# Editing an antibody against a Mesorhizobium DUF982 protein

The starting design is an antibody Fv whose heavy and light chains gather around a strand-and-loop region of its target, a DUF982 domain-containing protein from Mesorhizobium.

Target: MTKKSFGRPVPILVGLGFPRHVENIWQAYDVLNEWPSRGPAHKAAFDACRAGLADEVDAETVRAAFEAFARKAGILAHDVAAEIPAGTNPTAVRDVG

Starting design: VH: QLQLQESGPGLVKPSETLTLTCTVSGGSISSRNNFWVWIRQPPGKGLEWIGHIDSSGSANYNPSLKSRVTVSVDTSKNQFSLKLNSVAATDTALYYCARLNIGPRSDAEYIWGQGTLVTVSS VL: QSALTQPASVSGSPGQSITISCTGTSSDSERYTYVSWYQQHPGKAPELMIYKDSERPSGVSDRFSGSKSGNTASLTISGLQAEDEADYYCSSYLLDGSEVFGGGTKLTVL

The two are predicted to dock like this:
């Protein structure tokens, strides 16, 4: 039996920014099936999921393709969370007496 | 049209357990891609997320409340519930239940209940 | 402790633009995801005004806009109107799936 679980989850952002942790090929397939746009990265990830479910590639190959899709779609949680500056002072009414 | 309604006691004594129930109508609590959420707001203060649960029973809680809180789902009654142990005056708040859609195609808007005020007092 | 910091209050005159800030602590900036903004009038549940940092739900006026730079999100209300007087909250999910709300900002229209 070929393993269908990822060694590490792929955290993607859905809705308001909730981090869904995609843990296996079936979950990745479900996300791709619901996804509204069907570009090249989507197709590559979808084909990888099908190959993984057919025992033609291992789960880590599928994980890599799905992560690439998530990165291209801008929903990979660590990419969104990785922006870092501190100390911004943005209030427009700060000096109102 | 999905609707949520909180029910439970308005007054609870200190050190007792608060139990609130949220009844879901116009939709199934077992639908995929939903979180069932509890949020509270002390009088005159801000919003505090308590926790949420999905239809599989997987829950996540605010770390500051985690030791005292349990959220559960009863699919046969189309309800989810909040249990908060060992309440104190600082647990006095307006308690909201809510639904969060977490599907990839959703605008992911909360649907809120009306809120129910719970006062912790002797 | 993860926190989103908002000014306690802001004010403006009708027709002006105002901006409300929402800043994560520097130690937490890598853990926040998208920011949402909620408007809450007295006695009512919060309403979503902005999600995914800058997107508006259907039915929300284009006078409301959101942006994020680094660990600071901003809600801007242009053409300020009396009905904009309300409490405003930012919120975000942390990477562990928990949610954090800012402390809230009371907007007064003078």

Nothing here has been assayed: all structures and effects on binding are a model's predictions. Numbering runs sequentially along each chain.

Target F18 lies among heavy-chain F35, H52 and I102 and light-chain Y93. Target L16 meets heavy-chain L100 and A108 and light-chain L48 and Y51, while heavy-chain P104 and R105 rest against target E34. Each candidate is made from and compared with the reference, the best design so far, and its edits carry forward only if it becomes the new reference.

## 1. Heavy-chain F35 and D107

Heavy-chain F35 rests on target F18, while D107 has no lasting contact. What follows from F to Y at position 35 and D to L at position 107?

Prediction: Binding stays about level. Y35 keeps the F18 contact, and L107 only grazes target G15 and L16, probably burying little surface.

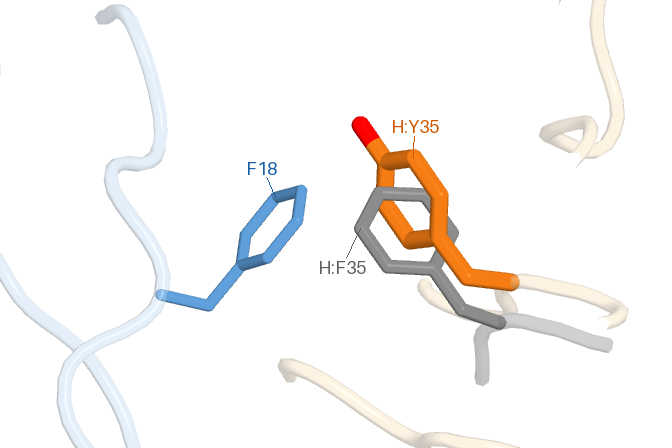
Heavy-chain F to Y at position 35 beside target F18, with the old side chain gray, the new one orange and the target blue. These views use one predicted model apiece and draw its polar contacts as dashes; the description keeps to bonds found in a majority of the models.

## 2. Light-chain R31 and Y93

Light-chain R31 brushes target A81, and Y93 covers target G17, F18 and P19. What about R to I at position 31 with Y to M at position 93?

Prediction: The pair is predicted to diminish binding sharply, and no reliable pose emerges. Losing the aromatic ring may be responsible, though neither edit is isolated.

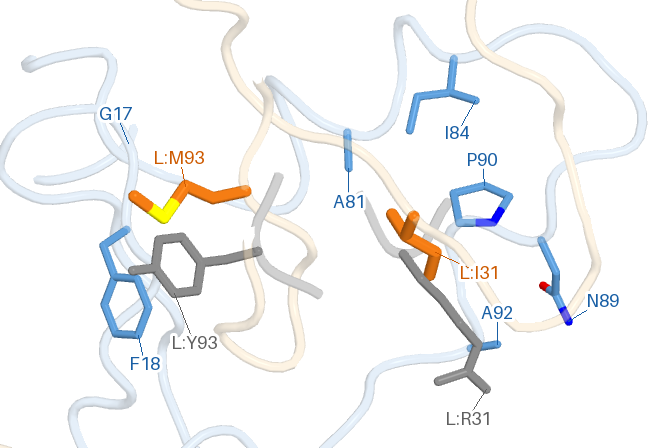
Light-chain R to I at position 31 and Y to M at position 93, with target G17, F18 and A81.

## 3. Heavy-chain P104 and light-chain G97

Heavy-chain P104 lies against target E34 and W35; light-chain G97 skims target F18 and P19. How do P to V at position 104 and G to E at position 97 fare?

Prediction: They are predicted to boost binding, and this candidate becomes the reference. V104 keeps its packing and adds a backbone hydrogen bond to target E34, plausibly because valine has the amide hydrogen that proline lacks. E97 contacts target F18 and H21, hydrogen-bonding to the latter's backbone. In the shifted pose, heavy-chain N33 and I102 also hydrogen-bond to target R20. Either edit could drive the gain.

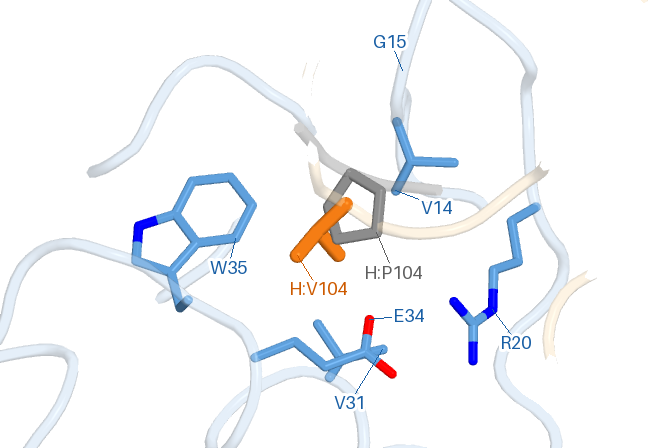
Heavy-chain P to V at position 104, with target E34 and W35.

## 4. Heavy-chain H52 and V104, light-chain Y93

Heavy-chain H52 and light-chain Y93 flank target F18, and heavy-chain V104 holds target E34 and W35. What comes of H to Y at position 52, V to R at position 104 and Y to L at position 93?

Prediction: Binding is greatly diminished, with no dependable pose. Disturbing both patches together may be too much.

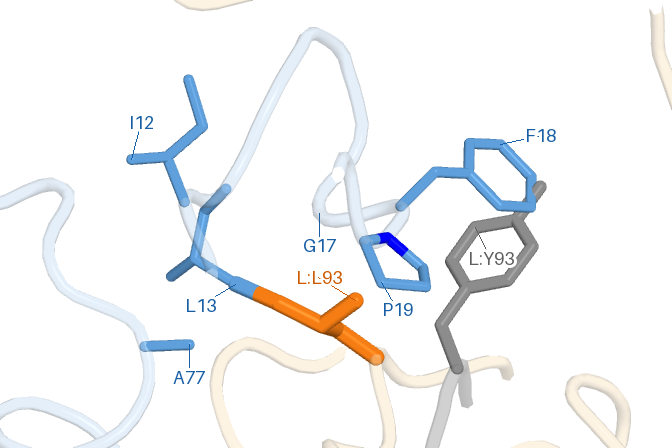
Light-chain Y to L at position 93, with target F18 and P19.

## 5. Light-chain Y93

Light-chain Y93 sits on target F18 and P19. What does Y to R at position 93 do alone?

Prediction: It is predicted to diminish binding severely, leaving the pose uncertain. A flexible, charged side chain is probably a poor substitute for a ring against these nonpolar residues.

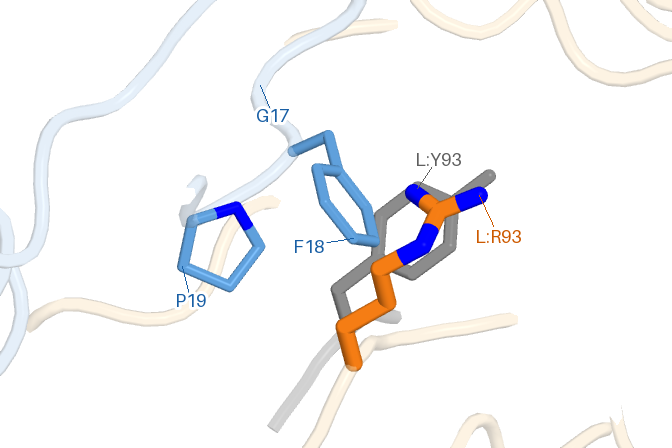
Light-chain Y to R at position 93, overlaid on the earlier pose with target G17, F18 and P19.

## 6. Heavy-chain G103 and V104, light-chain E97

Heavy-chain G103 grazes target V14, G15, R20 and E34. Heavy-chain V104 engages target E34 and W35, and light-chain E97 target F18 and H21. What about G to S at position 103, V to I at position 104 and E to G at position 97?

Prediction: Little changes overall. I104 additionally reaches target V31, while G97 gives up target H21, so gains and losses may cancel.

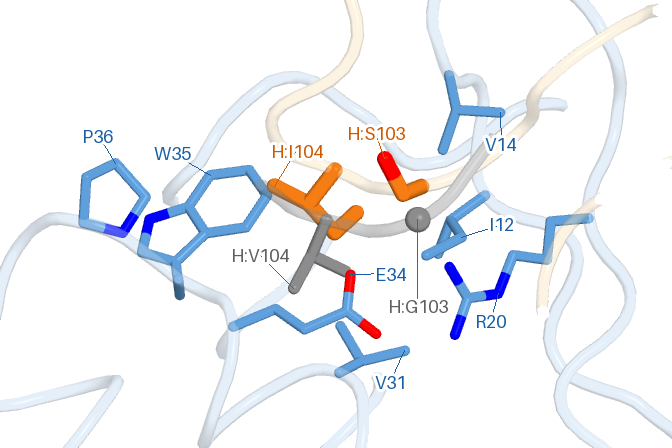
Heavy-chain G to S at position 103 and V to I at position 104, with target V31, E34 and W35.

## 7. Heavy-chain N33, I102 and G103

Heavy-chain N33 hydrogen-bonds to target R20 and E34, which G103 skims, and I102 contacts target F18 and R20. How do N to D at position 33, I to E at position 102 and G to I at position 103 fare?

Prediction: They are predicted to diminish binding greatly, and no clear pose remains. New negative charges near target E34, or crowding where glycine sat, could be responsible.

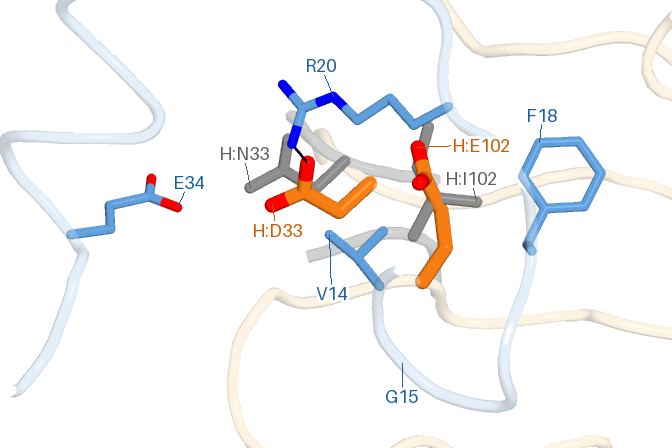
Heavy-chain N to D at position 33 and I to E at position 102, with target F18, R20 and E34.

## 8. Light-chain S36

Light-chain S36 just reaches target L16. Does S to V at position 36 matter?

Prediction: Binding is essentially unchanged. The pose shifts, but V36 still only brushes L16, apparently too distant to pack well.

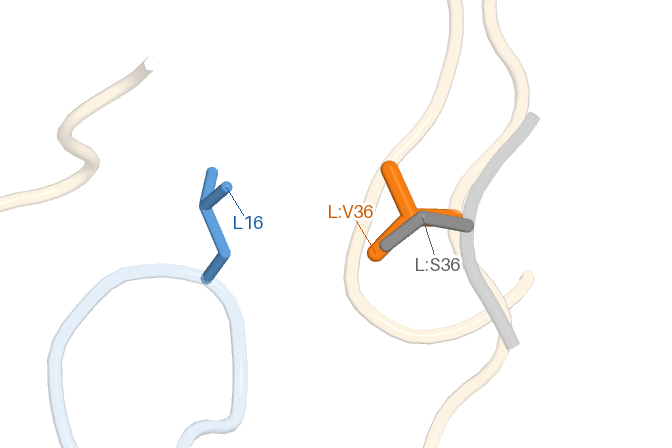
Light-chain S to V at position 36, with target L16.

## 9. Light-chain S26

Light-chain S26 has no persistent target contact. What does S to Y at position 26 bring?

Prediction: Binding holds steady. Y26 glances off target I84, P90 and T91, probably too lightly to count.

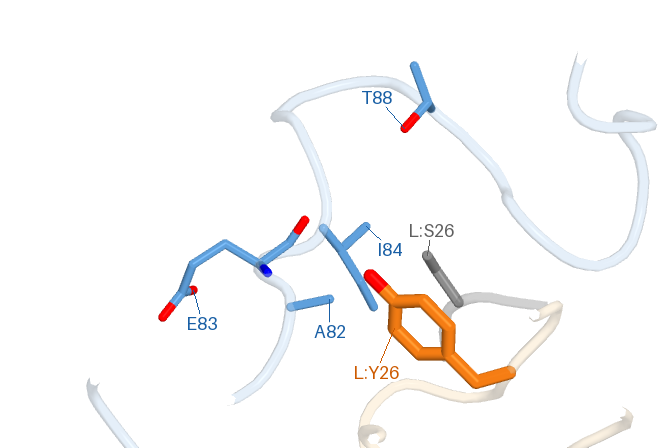
Light-chain S to Y at position 26, with target E83, I84 and T88.

## 10. Heavy-chain A108

Heavy-chain A108 rests on target G15. What follows from A to W at position 108?

Prediction: The candidate roughly matches the reference. W108 covers target G15 and L16, suggesting room for bulk but little need for it.

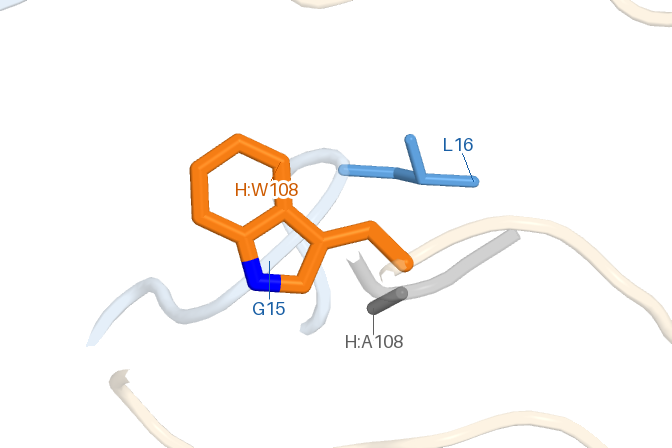
Heavy-chain A to W at position 108, with target G15 and L16.

## 11. Heavy-chain V104

Heavy-chain V104 contacts target E34 and W35. What about V to F at position 104?

Prediction: Binding is about the same. F104 also reaches target I12, V14 and V31, but lost hydrogen bonds to target E34 and H21 may offset that packing.

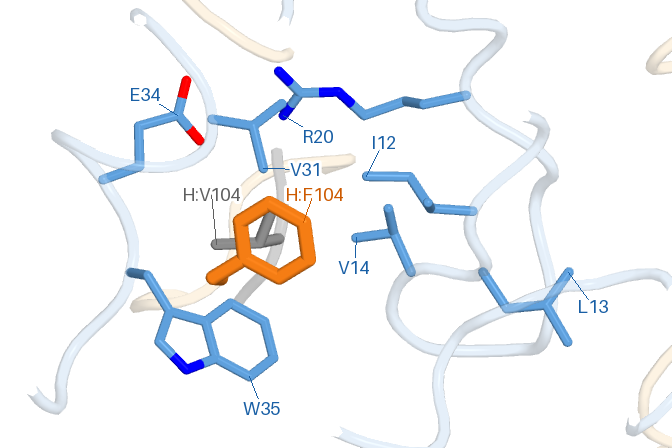
Heavy-chain V to F at position 104, with target I12, V14, V31 and W35.

## 12. Light-chain Y34 and L95

Light-chain Y34 covers target L13 and G17; L95 meets target H21, A77 and A81. How do Y to S at position 34 and L to W at position 95 fare?

Prediction: They are predicted to diminish binding. W95 packs broadly, but S34 loses target L13 and light-chain E97 lets go of H21. Those losses seem to outweigh the gain.

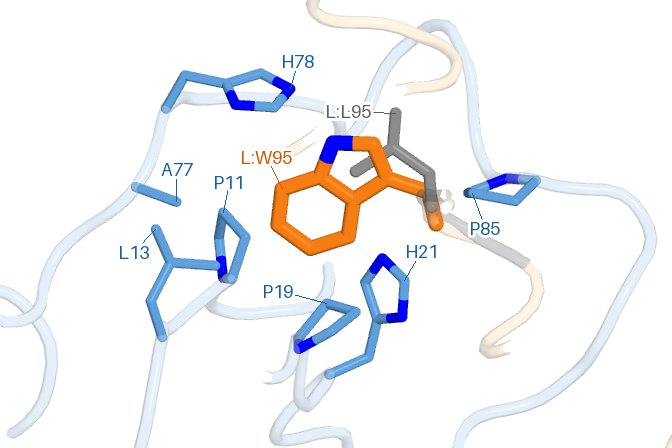
Light-chain L to W at position 95, with the old binder overlaid on the new pose beside target P19, H21 and A77.

## 13. Heavy-chain N33 and light-chain T33

Heavy-chain N33 hydrogen-bonds to target R20 and E34; light-chain T33 touches target L13. What comes of heavy-chain N to Q at position 33 and light-chain T to S at position 33?

Prediction: These conservative edits are predicted to diminish binding sharply. Q33 keeps only E34, and S33 loses L13, perhaps for want of threonine's methyl group. Either loss could matter.

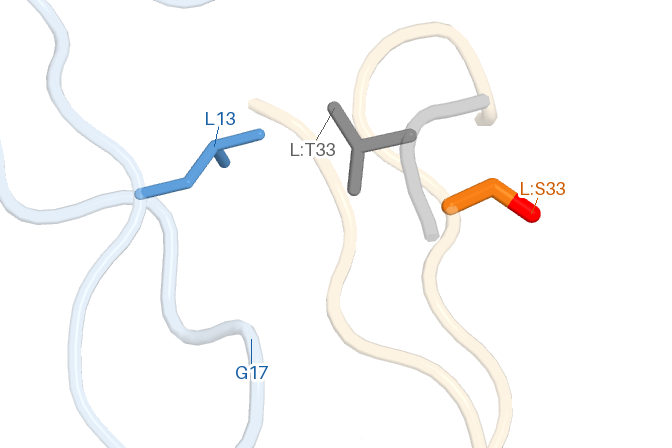
Light-chain T to S at position 33, with target L13 and G17.

## 14. Heavy-chain G103, light-chain Y93 and L95

Heavy-chain G103 lies near target R20 and E34. Light-chain Y93 covers target F18 and P19, and L95 meets target H21, A77 and A81. What about G to F at position 103, Y to L at position 93 and L to H at position 95?

Prediction: Binding is greatly diminished. No trustworthy pose explains why, though the result matches the other replacements of Y93.

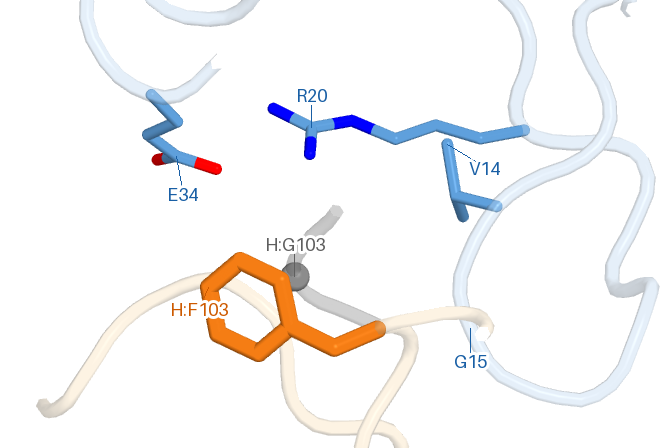
Heavy-chain G to F at position 103, overlaid on the earlier pose with target V14, R20 and E34.

## 15. Heavy-chain F35

Heavy-chain F35 leans on target F18. What does F to L at position 35 do?

Prediction: It is predicted to boost binding and joins the reference. L35 still meets F18, while light-chain E97 loses its hydrogen bond to target H21 as the pose shifts. The contacts do not explain the gain; leucine may simply fit better than either ring.

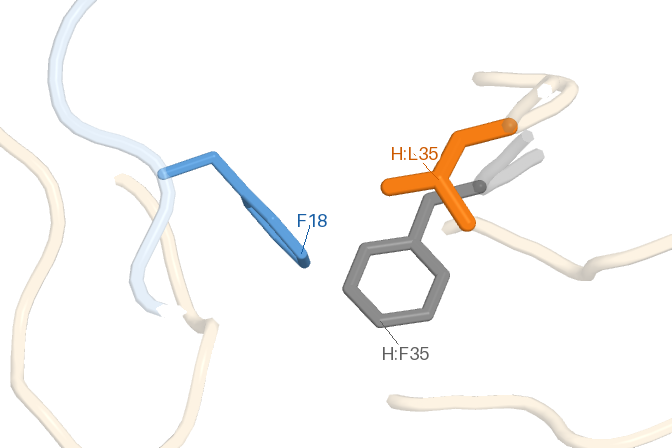
Heavy-chain F to L at position 35, with target F18.

## 16. Heavy-chain N33, light-chain D28 and Y34

Heavy-chain N33 hydrogen-bonds to target E34. Light-chain D28 makes no stable contact, and Y34 covers target L13, G17 and V80. What follows from N to H at position 33, D to N at position 28 and Y to K at position 34?

Prediction: Binding stays level. These contacts persist, with lysine's long carbon chain presumably standing in for the ring.

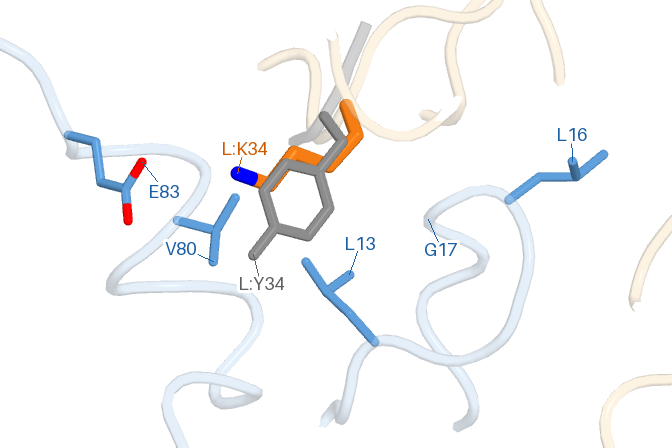
Light-chain Y to K at position 34, with target L13, G17 and V80.

## 17. Heavy-chain N33 and N101, light-chain R31

Heavy-chain N33 hydrogen-bonds to target E34, while N101 lacks a steady partner. Light-chain R31 now engages target H78, A81 and A82. How do N to Y at position 33, N to R at position 101 and R to L at position 31 fare?

Prediction: Together they are predicted to boost binding, and all enter the reference. Y33 lies against target R20 and E34, R101 grazes target G15, and L31 disengages. The tyrosine's broad face may help, but no candidate isolates it.

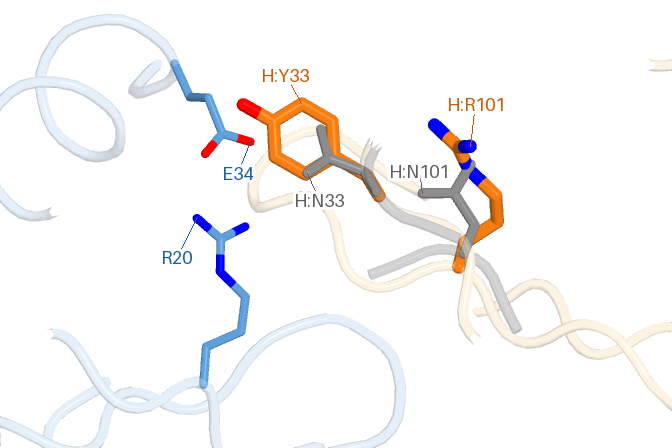
Heavy-chain N to Y at position 33 and N to R at position 101, with the old binder overlaid on the new pose beside target R20 and E34.

## What the predictions favor

Candidate 17 is the best overall and is predicted to bind far better than the start. It carries heavy-chain Y33, L35, R101 and V104 with light-chain L31 and E97.

Final design: VH: QLQLQESGPGLVKPSETLTLTCTVSGGSISSRYNLWVWIRQPPGKGLEWIGHIDSSGSANYNPSLKSRVTVSVDTSKNQFSLKLNSVAATDTALYYCARLRIGVRSDAEYIWGQGTLVTVSS VL: QSALTQPASVSGSPGQSITISCTGTSSDSELYTYVSWYQQHPGKAPELMIYKDSERPSGVSDRFSGSKSGNTASLTISGLQAEDEADYYCSSYLLDESEVFGGGTKLTVL

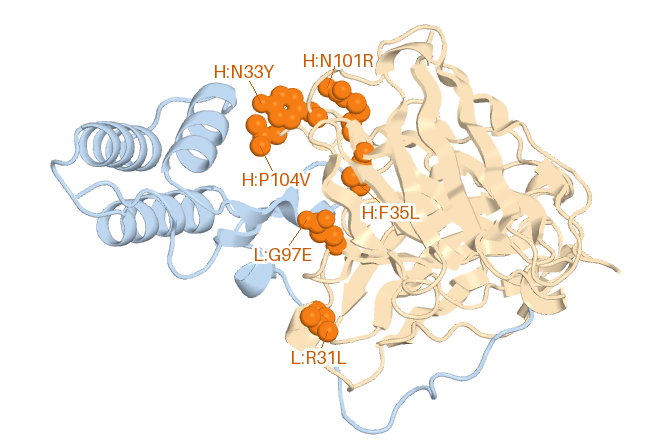
The final complex, with the target pale blue, the binder pale orange and side chains that differ from the start as orange spheres.

The predictions favor a largely nonpolar enclosure for target F18 and L16. Around F18, that means tyrosine at light-chain 93, leucine over a ring at heavy-chain 35, and the retained heavy-chain H52, L100 and I102. L16 is covered by heavy-chain L100, A108 and Y110 and light-chain L48 and Y51.

Near target R20, E34 and W35, the favored combination has tyrosine at heavy-chain 33 and a hydrophobic residue at heavy-chain 104, where valine, isoleucine and phenylalanine all serve. Target L13 appears to prefer threonine at light-chain 33 and a long side chain at light-chain 34.

The clearest thing to avoid is replacing light-chain Y93. Combined edits also caution against bulk at heavy-chain 103, acidic residues at heavy-chain 33 and 102, and trimming the side chains that reach target L13.